The target was a MarR family transcriptional regulator.

Target sequence: MDHDGDRSGTDGDADGDPFEADDDRVALGLALLARLEHDSLSLADAVDRIETVTSDPTITRTILDEAELRGIIDRDDGIVRPKSRQYVRFGQDIVTKEGEFSCRRCGSGLSTGYFIDLEAGELGPFGSSCIRKVTGRDG

Starting minibinder sequence: PRSEADAILDFIEWLIEDYAKLPDLSEEEREIVREYRKRFKKLLKSHRGGGGEPGDPDLDEFIRFLEEYAKDNGDTFARVVLRLLRKLRRQ

Folding the sequences together gives this model.
């Protein structure tokens, strides 16, 4: 009994195609950085937010370099400054789901997951405090 | 040719040197930057010195130092570097 969809049930493993995942992660990282509300953040804080997209240092560096090249961020002596004014709108861009989740930022267990609907894809789940920290709302 | 371990090491170095550029670091923070640089230099020597040995005591010492230092959840720099060092250890 083999179905067209049965093979996709194993795609949650770390065995996925890393190249296609890399392109998606760069796009998602750029979309996240374009929506940050922070006035400024240290490089380590920027990396902390990007770690919710990817833990790969090469992809992280690509995201930051490309964001700077495109003017999505500026970098100056240890400070990263988001340049977009299109902040995440908590009423329109955040989807909540009930279930059993682990926060993508801190790993804590959640019964309510908050997800950011970015142009390049959905990012989450987060707890309510972590989504504010990631987006720069009420830091 | 660059390995994933080399990429992680380059990234850690980048973070440390960028942190050192922050304006208004306290004297305590400046001391911690010096400690990070010292431990990172030892780690680089172990890695590039032909460390084909299982286990890297300089890496383990750096992780232990950060585990003690980063018990304050507010220190994002220490947490990020610790996660990268643990990723390196898995290589």
């Amino acid at each position: 009994m083999d179905h067209d969809g049965d093979r996709s049930g194993t795609d949650g493993d770390a065995d996925g195609d890393p190249f296609e995942a890399d392109d998606d992660r760069v796009a998602l990282g750029l979309a996240l950085l374009a929506r940050l509300e922070h006035d400024s953040l240290s490089l380590a804080d920027a990396v902390d937010r990007i770690e919710t997209v990817t833990s790969d240092p090469t992809i992280t560096r690509t995201i930051l370099d490309e964001a700077e090249l495109r003017g999505i961020i500026d970098r100056d002596d240890g400070i990263v400054r988001p340049k977009s004014r299109q902040y995440v709108r908590f009423g329109q861009d955040i989807v909540t789901k009930e279930g059993e989740f682990s926060c993508r930022r801190c790993g804590s267990g959640l019964s309510t997951g908050y997800f950011i609907d970015l142009e390049a894809g959905e990012l989450g789940p987060f707890g309510s405090s972590c989504i504010r920290k990631v987006t720069g709302r009420d830091g | 040719p660059r390995s994933e371990a080399d990429a992680i090491l380059d990234f850690i170095e980048w973070l440390i040197e960028d942190y050192a550029k922050l304006p208004d670091l306290s004297e305590e923070e400046r001391e911690i930057v010096r400690e990070y640089r010292k431990r990172f230099k030892k780690l680089l020597k172990s890695h590039r010195g032909g460390g084909g040995e299982p286990g890297d005591p300089d890496l383990d010492e750096f992780i232990r130092f950060l585990e003690e230092y980063a018990k304050d959840n507010g220190d994002t720099f220490a947490r990020v570097v610790l996660r990268l060092l643990r990723k390196l250890r898995r290589q």

All structures and effects on binding described here came from computation, and none was measured in an experiment.

The first variant changed the binder's phenylalanine 11 to methionine and leucine 15 to glutamine, both in helix 1. Phe11 had rested on target Val47, Pro57 and Thr60, and Leu15 on Leu43. Computed binding went down sharply from that of the starting design, which remained the current lead. Gln15 kept Leu43 and hydrogen-bonded to the Ala44 backbone, but Met11 retained only Thr60. The new bond probably could not offset the lost nonpolar contact.

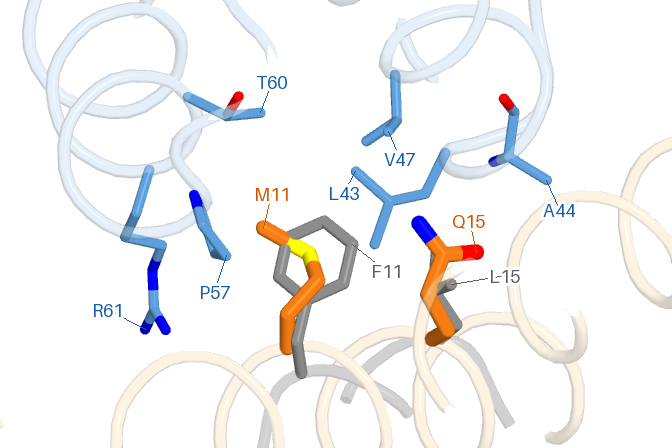
Phenylalanine 11 to methionine and leucine 15 to glutamine near target Leu43, Ala44, Val47, Pro57 and Thr60, with old side chains gray, new ones orange and target residues blue. Each close-up shows one of several predicted models, with close polar atoms joined by dashes; the text goes by what most predictions agree on, which may be fewer bonds.

Phenylalanine 11 to aspartate was paired with phenylalanine 77 to isoleucine, in helix 4, where the ring had touched target Ala44. Computed binding fell steeply. No reliable bound arrangement emerged, so the new contacts could not be read. A carboxylate may have been costly beside the target's nonpolar Val47 and Pro57.

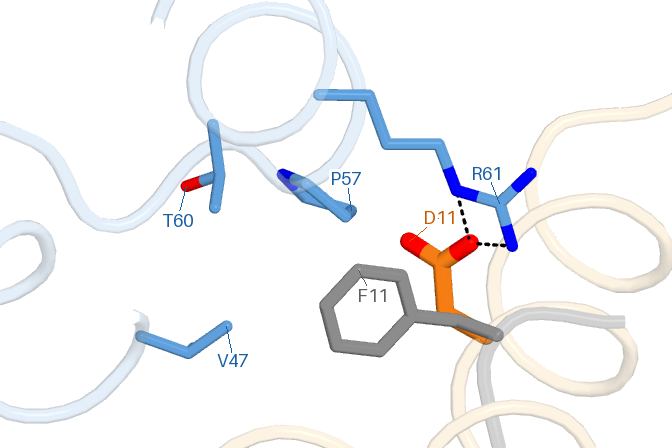
Phenylalanine 11 to aspartate, with target Val47, Pro57, Thr60 and Arg61.

Another variant combined leucine 15 to isoleucine with leucine 22 to glutamate. Leu15 had contacted target Leu43, while Leu22, in the loop after helix 1, had lain against Gly78 and Ile79. A large drop in computed binding followed. Both new residues kept the same partners, so the loss may have reflected a charge beside Ile79 or a poorer fit of the β-branched isoleucine.

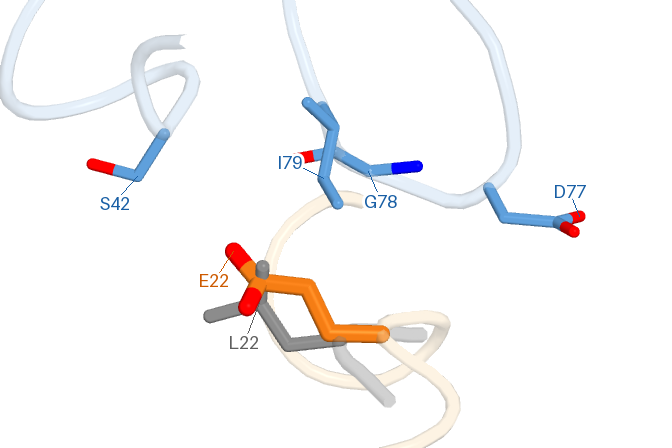
Leucine 22 to glutamate, with target Ser42, Asp77, Gly78 and Ile79.

Phenylalanine 11 to glutamine came with arginine 83 to asparagine. Phe11 had covered the target's Val47–Pro57–Thr60 patch, and Arg83, in helix 4, had formed salt bridges with Asp48 and Glu51. Computed binding went down. Gln11 held only Pro57, and the short, neutral Asn83 just grazed Glu51. Lost packing and lost charge pairing could each have contributed.

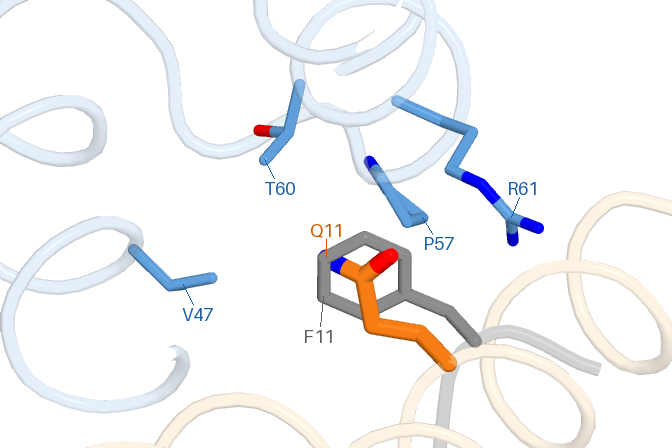
Phenylalanine 11 to glutamine, with target Val47, Pro57, Thr60 and Arg61.

Alanine 7 to tryptophan enlarged a helix 1 residue that had lightly touched target Pro57 and Thr58. Computed binding went down by a wide margin. Trp7 settled against Thr58, and binder Lys87 gained contact with Pro57. These contacts did not explain the loss, although the indole may have been too bulky here.

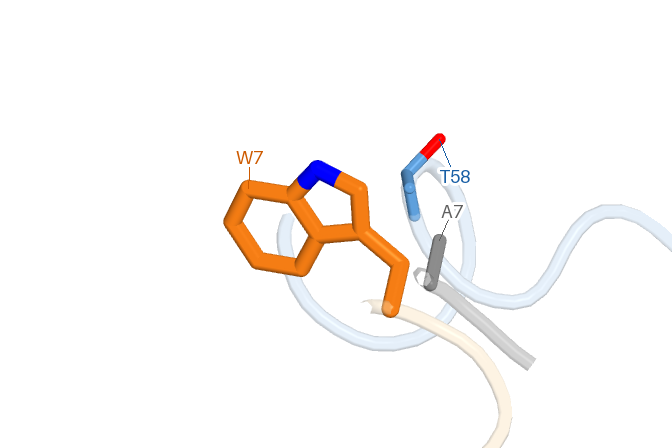
Alanine 7 to tryptophan, with target Thr58.

Phenylalanine 11 to tyrosine and leucine 15 to isoleucine altered the residues lying on target Val47, Pro57 and Thr60 and on Leu43, respectively. The pair sent computed binding far down. Tyr11 reached Arg61 but left Val47, while Ile15 only brushed Leu43 and Val47. Even these conservative changes appeared to loosen the hydrophobic fit.

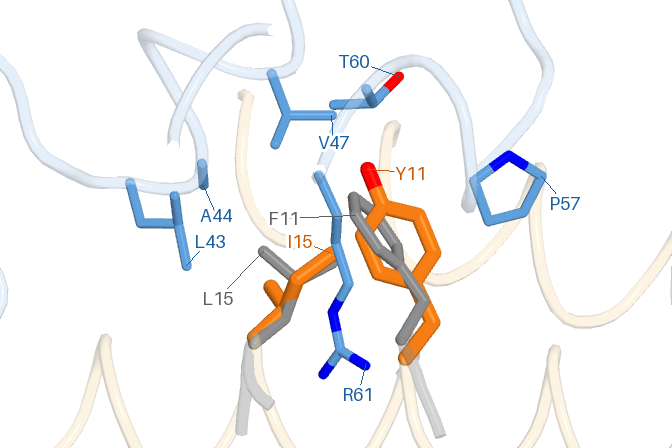
Phenylalanine 11 to tyrosine and leucine 15 to isoleucine, with target Leu43, Val47, Pro57, Thr60 and Arg61.

Lysine 21 to aspartate was tested with valine 80 to glutamine. Lys21, in helix 1, had touched target Asp77, and Val80, in helix 4, had sat against Val47 and Asp48. Computed binding dropped markedly. Asp21 stayed beside Asp77, bringing like charges together. Gln80 kept Val47 and hydrogen-bonded to Glu51, but binder Arg83 lost its salt bridge to Asp48. Either disturbance might have been responsible.

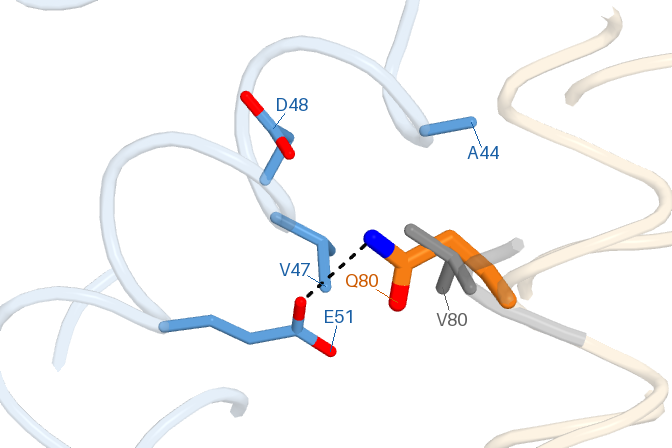
Valine 80 to glutamine, with target Ala44, Val47, Asp48 and Glu51.

Tryptophan 14 to glutamate accompanied leucine 22 to serine. Trp14, in helix 1, had spanned target Leu43, Arg61 and Leu64, and Leu22 had covered Gly78 and Ile79. Computed binding ended far below that of the current lead. Glu14 formed salt bridges with Arg61 and Arg75, while Ser22 merely skimmed Asp77. The ion pairs seemingly could not replace the hydrophobic surface given up at both positions.

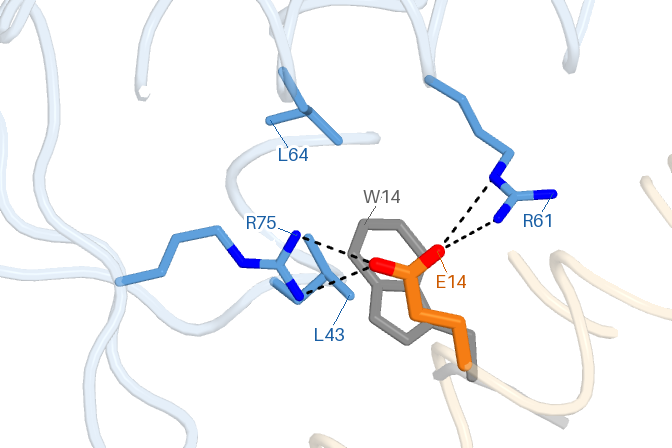
Tryptophan 14 to glutamate, with target Leu43, Arg61, Leu64 and Arg75.

Arginine 48 to glutamate reversed a charge in binder helix 2 that had no persistent partner on the target. Computed binding was essentially unchanged, and the mutation was not kept. The glutamate also stayed clear of the target, which likely explained the indifference.

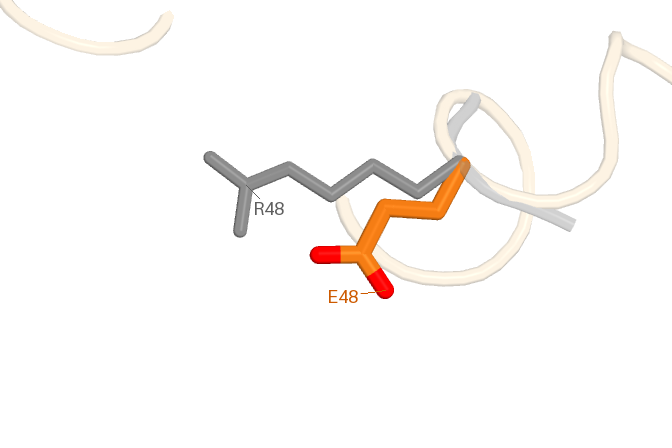
Arginine 48 to glutamate, with the old binder overlaid on the new pose and no target residue close enough to draw.

Aspartate 18 to glutamate lengthened a helix 1 side chain that had touched target Leu43. Computed binding went up, and this variant became the current lead. Glu18 kept Leu43, added contact with Gly78 and hydrogen-bonded to its backbone. The extra methylene probably brought the carboxylate within bonding reach of this target loop.

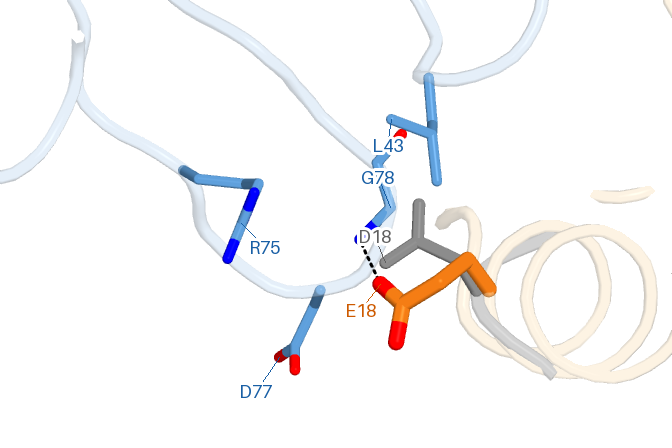
Aspartate 18 to glutamate, with target Leu43, Arg75, Asp77 and Gly78.

Glutamate 18 to arginine then replaced the residue touching target Leu43 and bonded to Gly78. Computed binding declined, so Glu18 stayed. Arg18 contacted only Leu43. Since arginine cannot accept a hydrogen bond as a carboxylate does, the position seemed to need an acceptor as well as length.

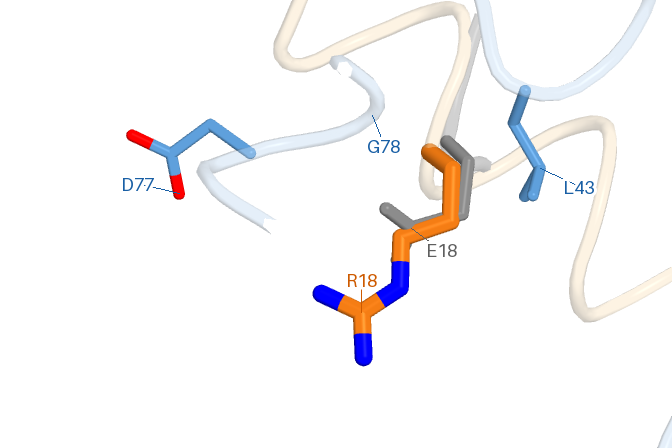
Glutamate 18 to arginine, with target Leu43, Asp77 and Gly78.

Isoleucine 8 to arginine changed a helix 1 residue in faint contact with target Pro57. This lowered computed binding. Arg8 touched Pro57 just as faintly, leaving no evident cause in the contacts.

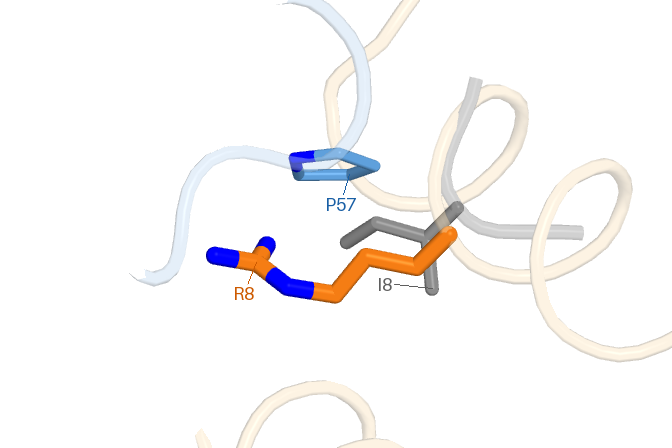
Isoleucine 8 to arginine, with target Pro57.

Glutamate 13 to lysine affected a helix 1 position without lasting target contact. Computed binding held level, and the current lead was retained. Lys13 likewise found no partner, so its charge presumably mattered little.

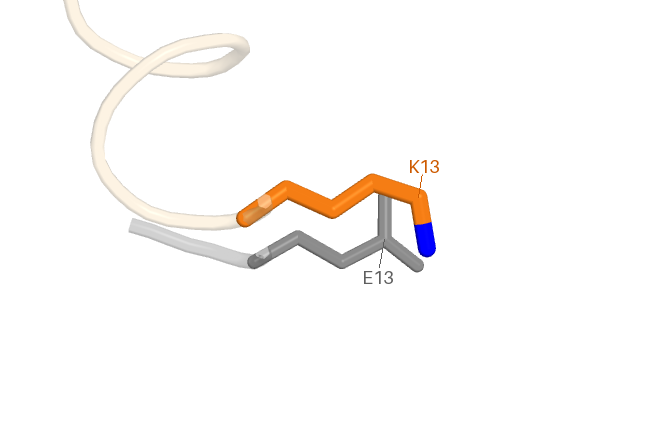
Glutamate 13 to lysine, with no target residue near enough to be shown.

Tryptophan 14 to tyrosine put a smaller ring in place of the one on target Leu43, Arg61 and Leu64. Computed binding hardly moved, and Trp14 was kept. Tyr14 preserved Leu43 and Arg61, lost Leu64 and hydrogen-bonded to Arg75, an apparently even trade.

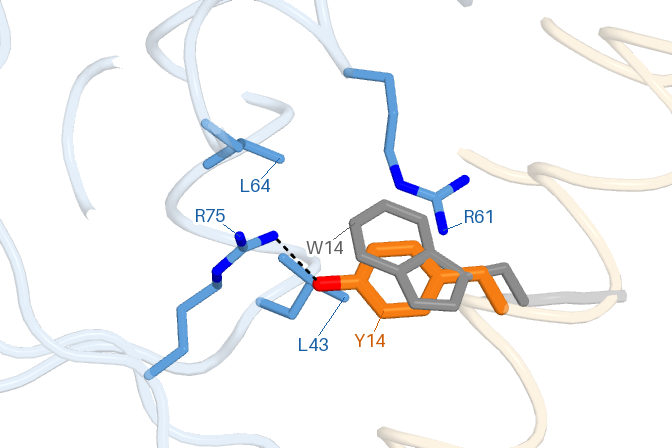
Tryptophan 14 to tyrosine, with target Leu43, Arg61, Leu64 and Arg75.

Isoleucine 8 to arginine was next combined with lysine 87 to arginine, in helix 4. Both original residues had skirted target Pro57, and Lys87 also Ser55. Computed binding went down. Arg8 lay against Pro57 and hydrogen-bonded to the Ser55 backbone, while Arg87 touched Ser55 and formed a salt bridge with Glu51. These gains did not account for the decline, which resembled that with Arg8 alone.

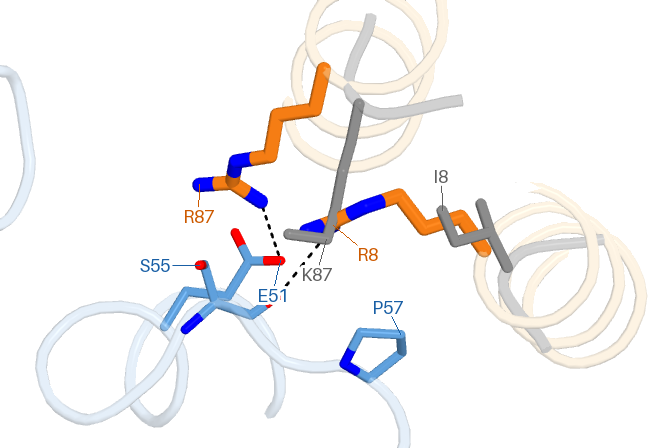
Lysine 87 to arginine and isoleucine 8 to arginine, with target Glu51, Ser55 and Pro57.

Alanine 7 to glutamate was also paired with isoleucine 8 to arginine. In the current lead, Ala7 had grazed target Thr58, and Ile8 had grazed Pro57. The result was a fall in computed binding. Glu7 touched Pro57 and Thr58 only lightly, and Arg8 sat more firmly on Pro57. The contacts again offered no clear reason.

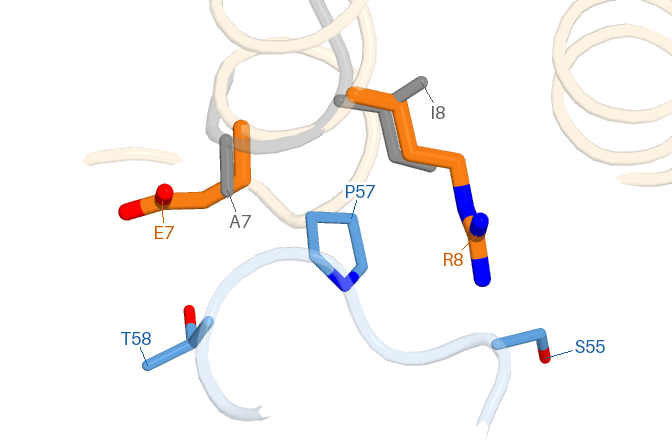
Alanine 7 to glutamate and isoleucine 8 to arginine, with target Ser55, Pro57 and Thr58.

Phenylalanine 11 to leucine was introduced with leucine 84 to asparagine, in helix 4. In the current lead, Phe11 had contacted target Val47, Pro57, Thr60 and Arg61, whereas Leu84 had no stable partner. Computed binding rose, and both mutations joined Glu18 in the current lead. Leu11 kept Val47 and Pro57, and Asn84 hydrogen-bonded to Glu51. Binder Ala7 and Ile8 closed onto Pro57, and Trp14 reached Arg75. A smaller hydrophobic residue may have let helix 1 sit closer, though its effect could not be separated from that of the new bond.

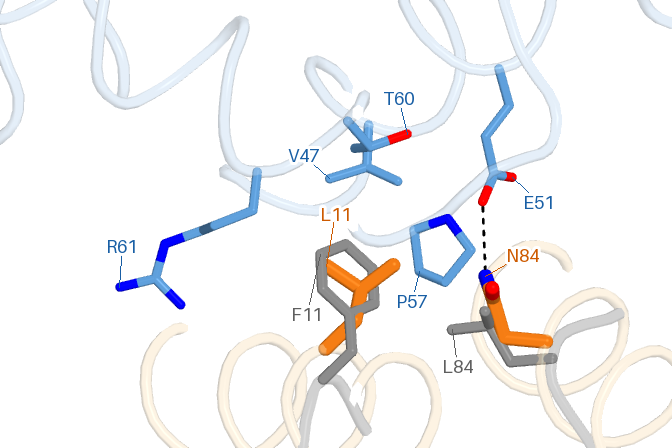
Phenylalanine 11 to leucine and leucine 84 to asparagine, with target Val47, Glu51, Pro57, Thr60 and Arg61.

On this background, isoleucine 8 to arginine was combined with tyrosine 19 to glutamate, also in helix 1. Ile8 had rested on target Pro57, and Tyr19 had made no sustained contact. Computed binding stayed about level, and neither mutation was adopted. Arg8 kept Pro57 and hydrogen-bonded to the Ser55 backbone, and Glu19 brushed Ser42 and Ala44. However, binder Leu11 shifted from Val47 to Thr60, and Lys87 lost the bonds it had by then made to Glu51 and Ser55. Gains and losses may have cancelled.

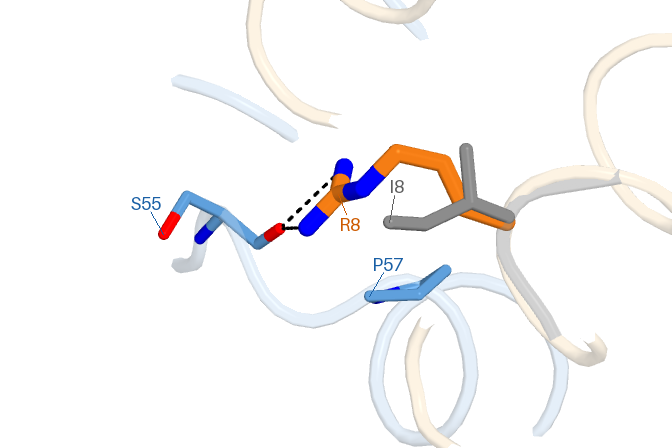
Isoleucine 8 to arginine, with target Ser55 and Pro57.

The best design carried phenylalanine 11 to leucine, aspartate 18 to glutamate and leucine 84 to asparagine. Its computed binding was far above that of the starting design, and its interface was predicted with confidence.

Final sequence: PRSEADAILDLIEWLIEEYAKLPDLSEEEREIVREYRKRFKKLLKSHRGGGGEPGDPDLDEFIRFLEEYAKDNGDTFARVVLRNLRKLRRQ

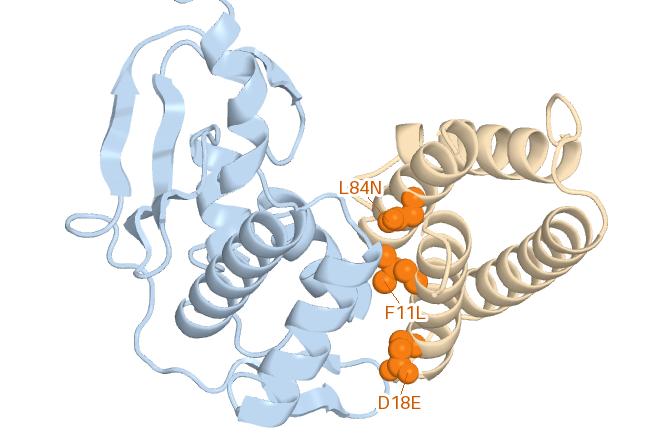
The final complex, with the target pale blue, the binder pale orange and side chains differing from the start as orange spheres.

Overall, the predictions favored a hydrophobic face on binder helix 1: leucine at 11 on target Val47 and Pro57, tryptophan or tyrosine at 14 on Leu43 and Arg61, and leucine at 15 on Leu43, Ala44 and Val47. Loop residue Leu22 extended this face to Ile79. Position 18 was best served by glutamate, which bonded to the target's Gly78 backbone and, in the final model, paired with Arg75. From helix 4, Phe77 and Val80 covered target Ala44 and Val47, while Thr76, Arg83, Asn84 and Lys87 offered hydrogen bonds or positive charge to Asp45, Asp48 and Glu51. Charge reversals at binder positions 13 and 48 made little difference.

The predictions disfavored tryptophan at binder position 7 and arginine at 18, and arginine at 8 never brought a gain. On the less certain evidence of paired mutations, they also argued against polar residues at 11, 15, 22 and 80, isoleucine at 15, acidic residues at 14 and 21, and removing the charge at 83.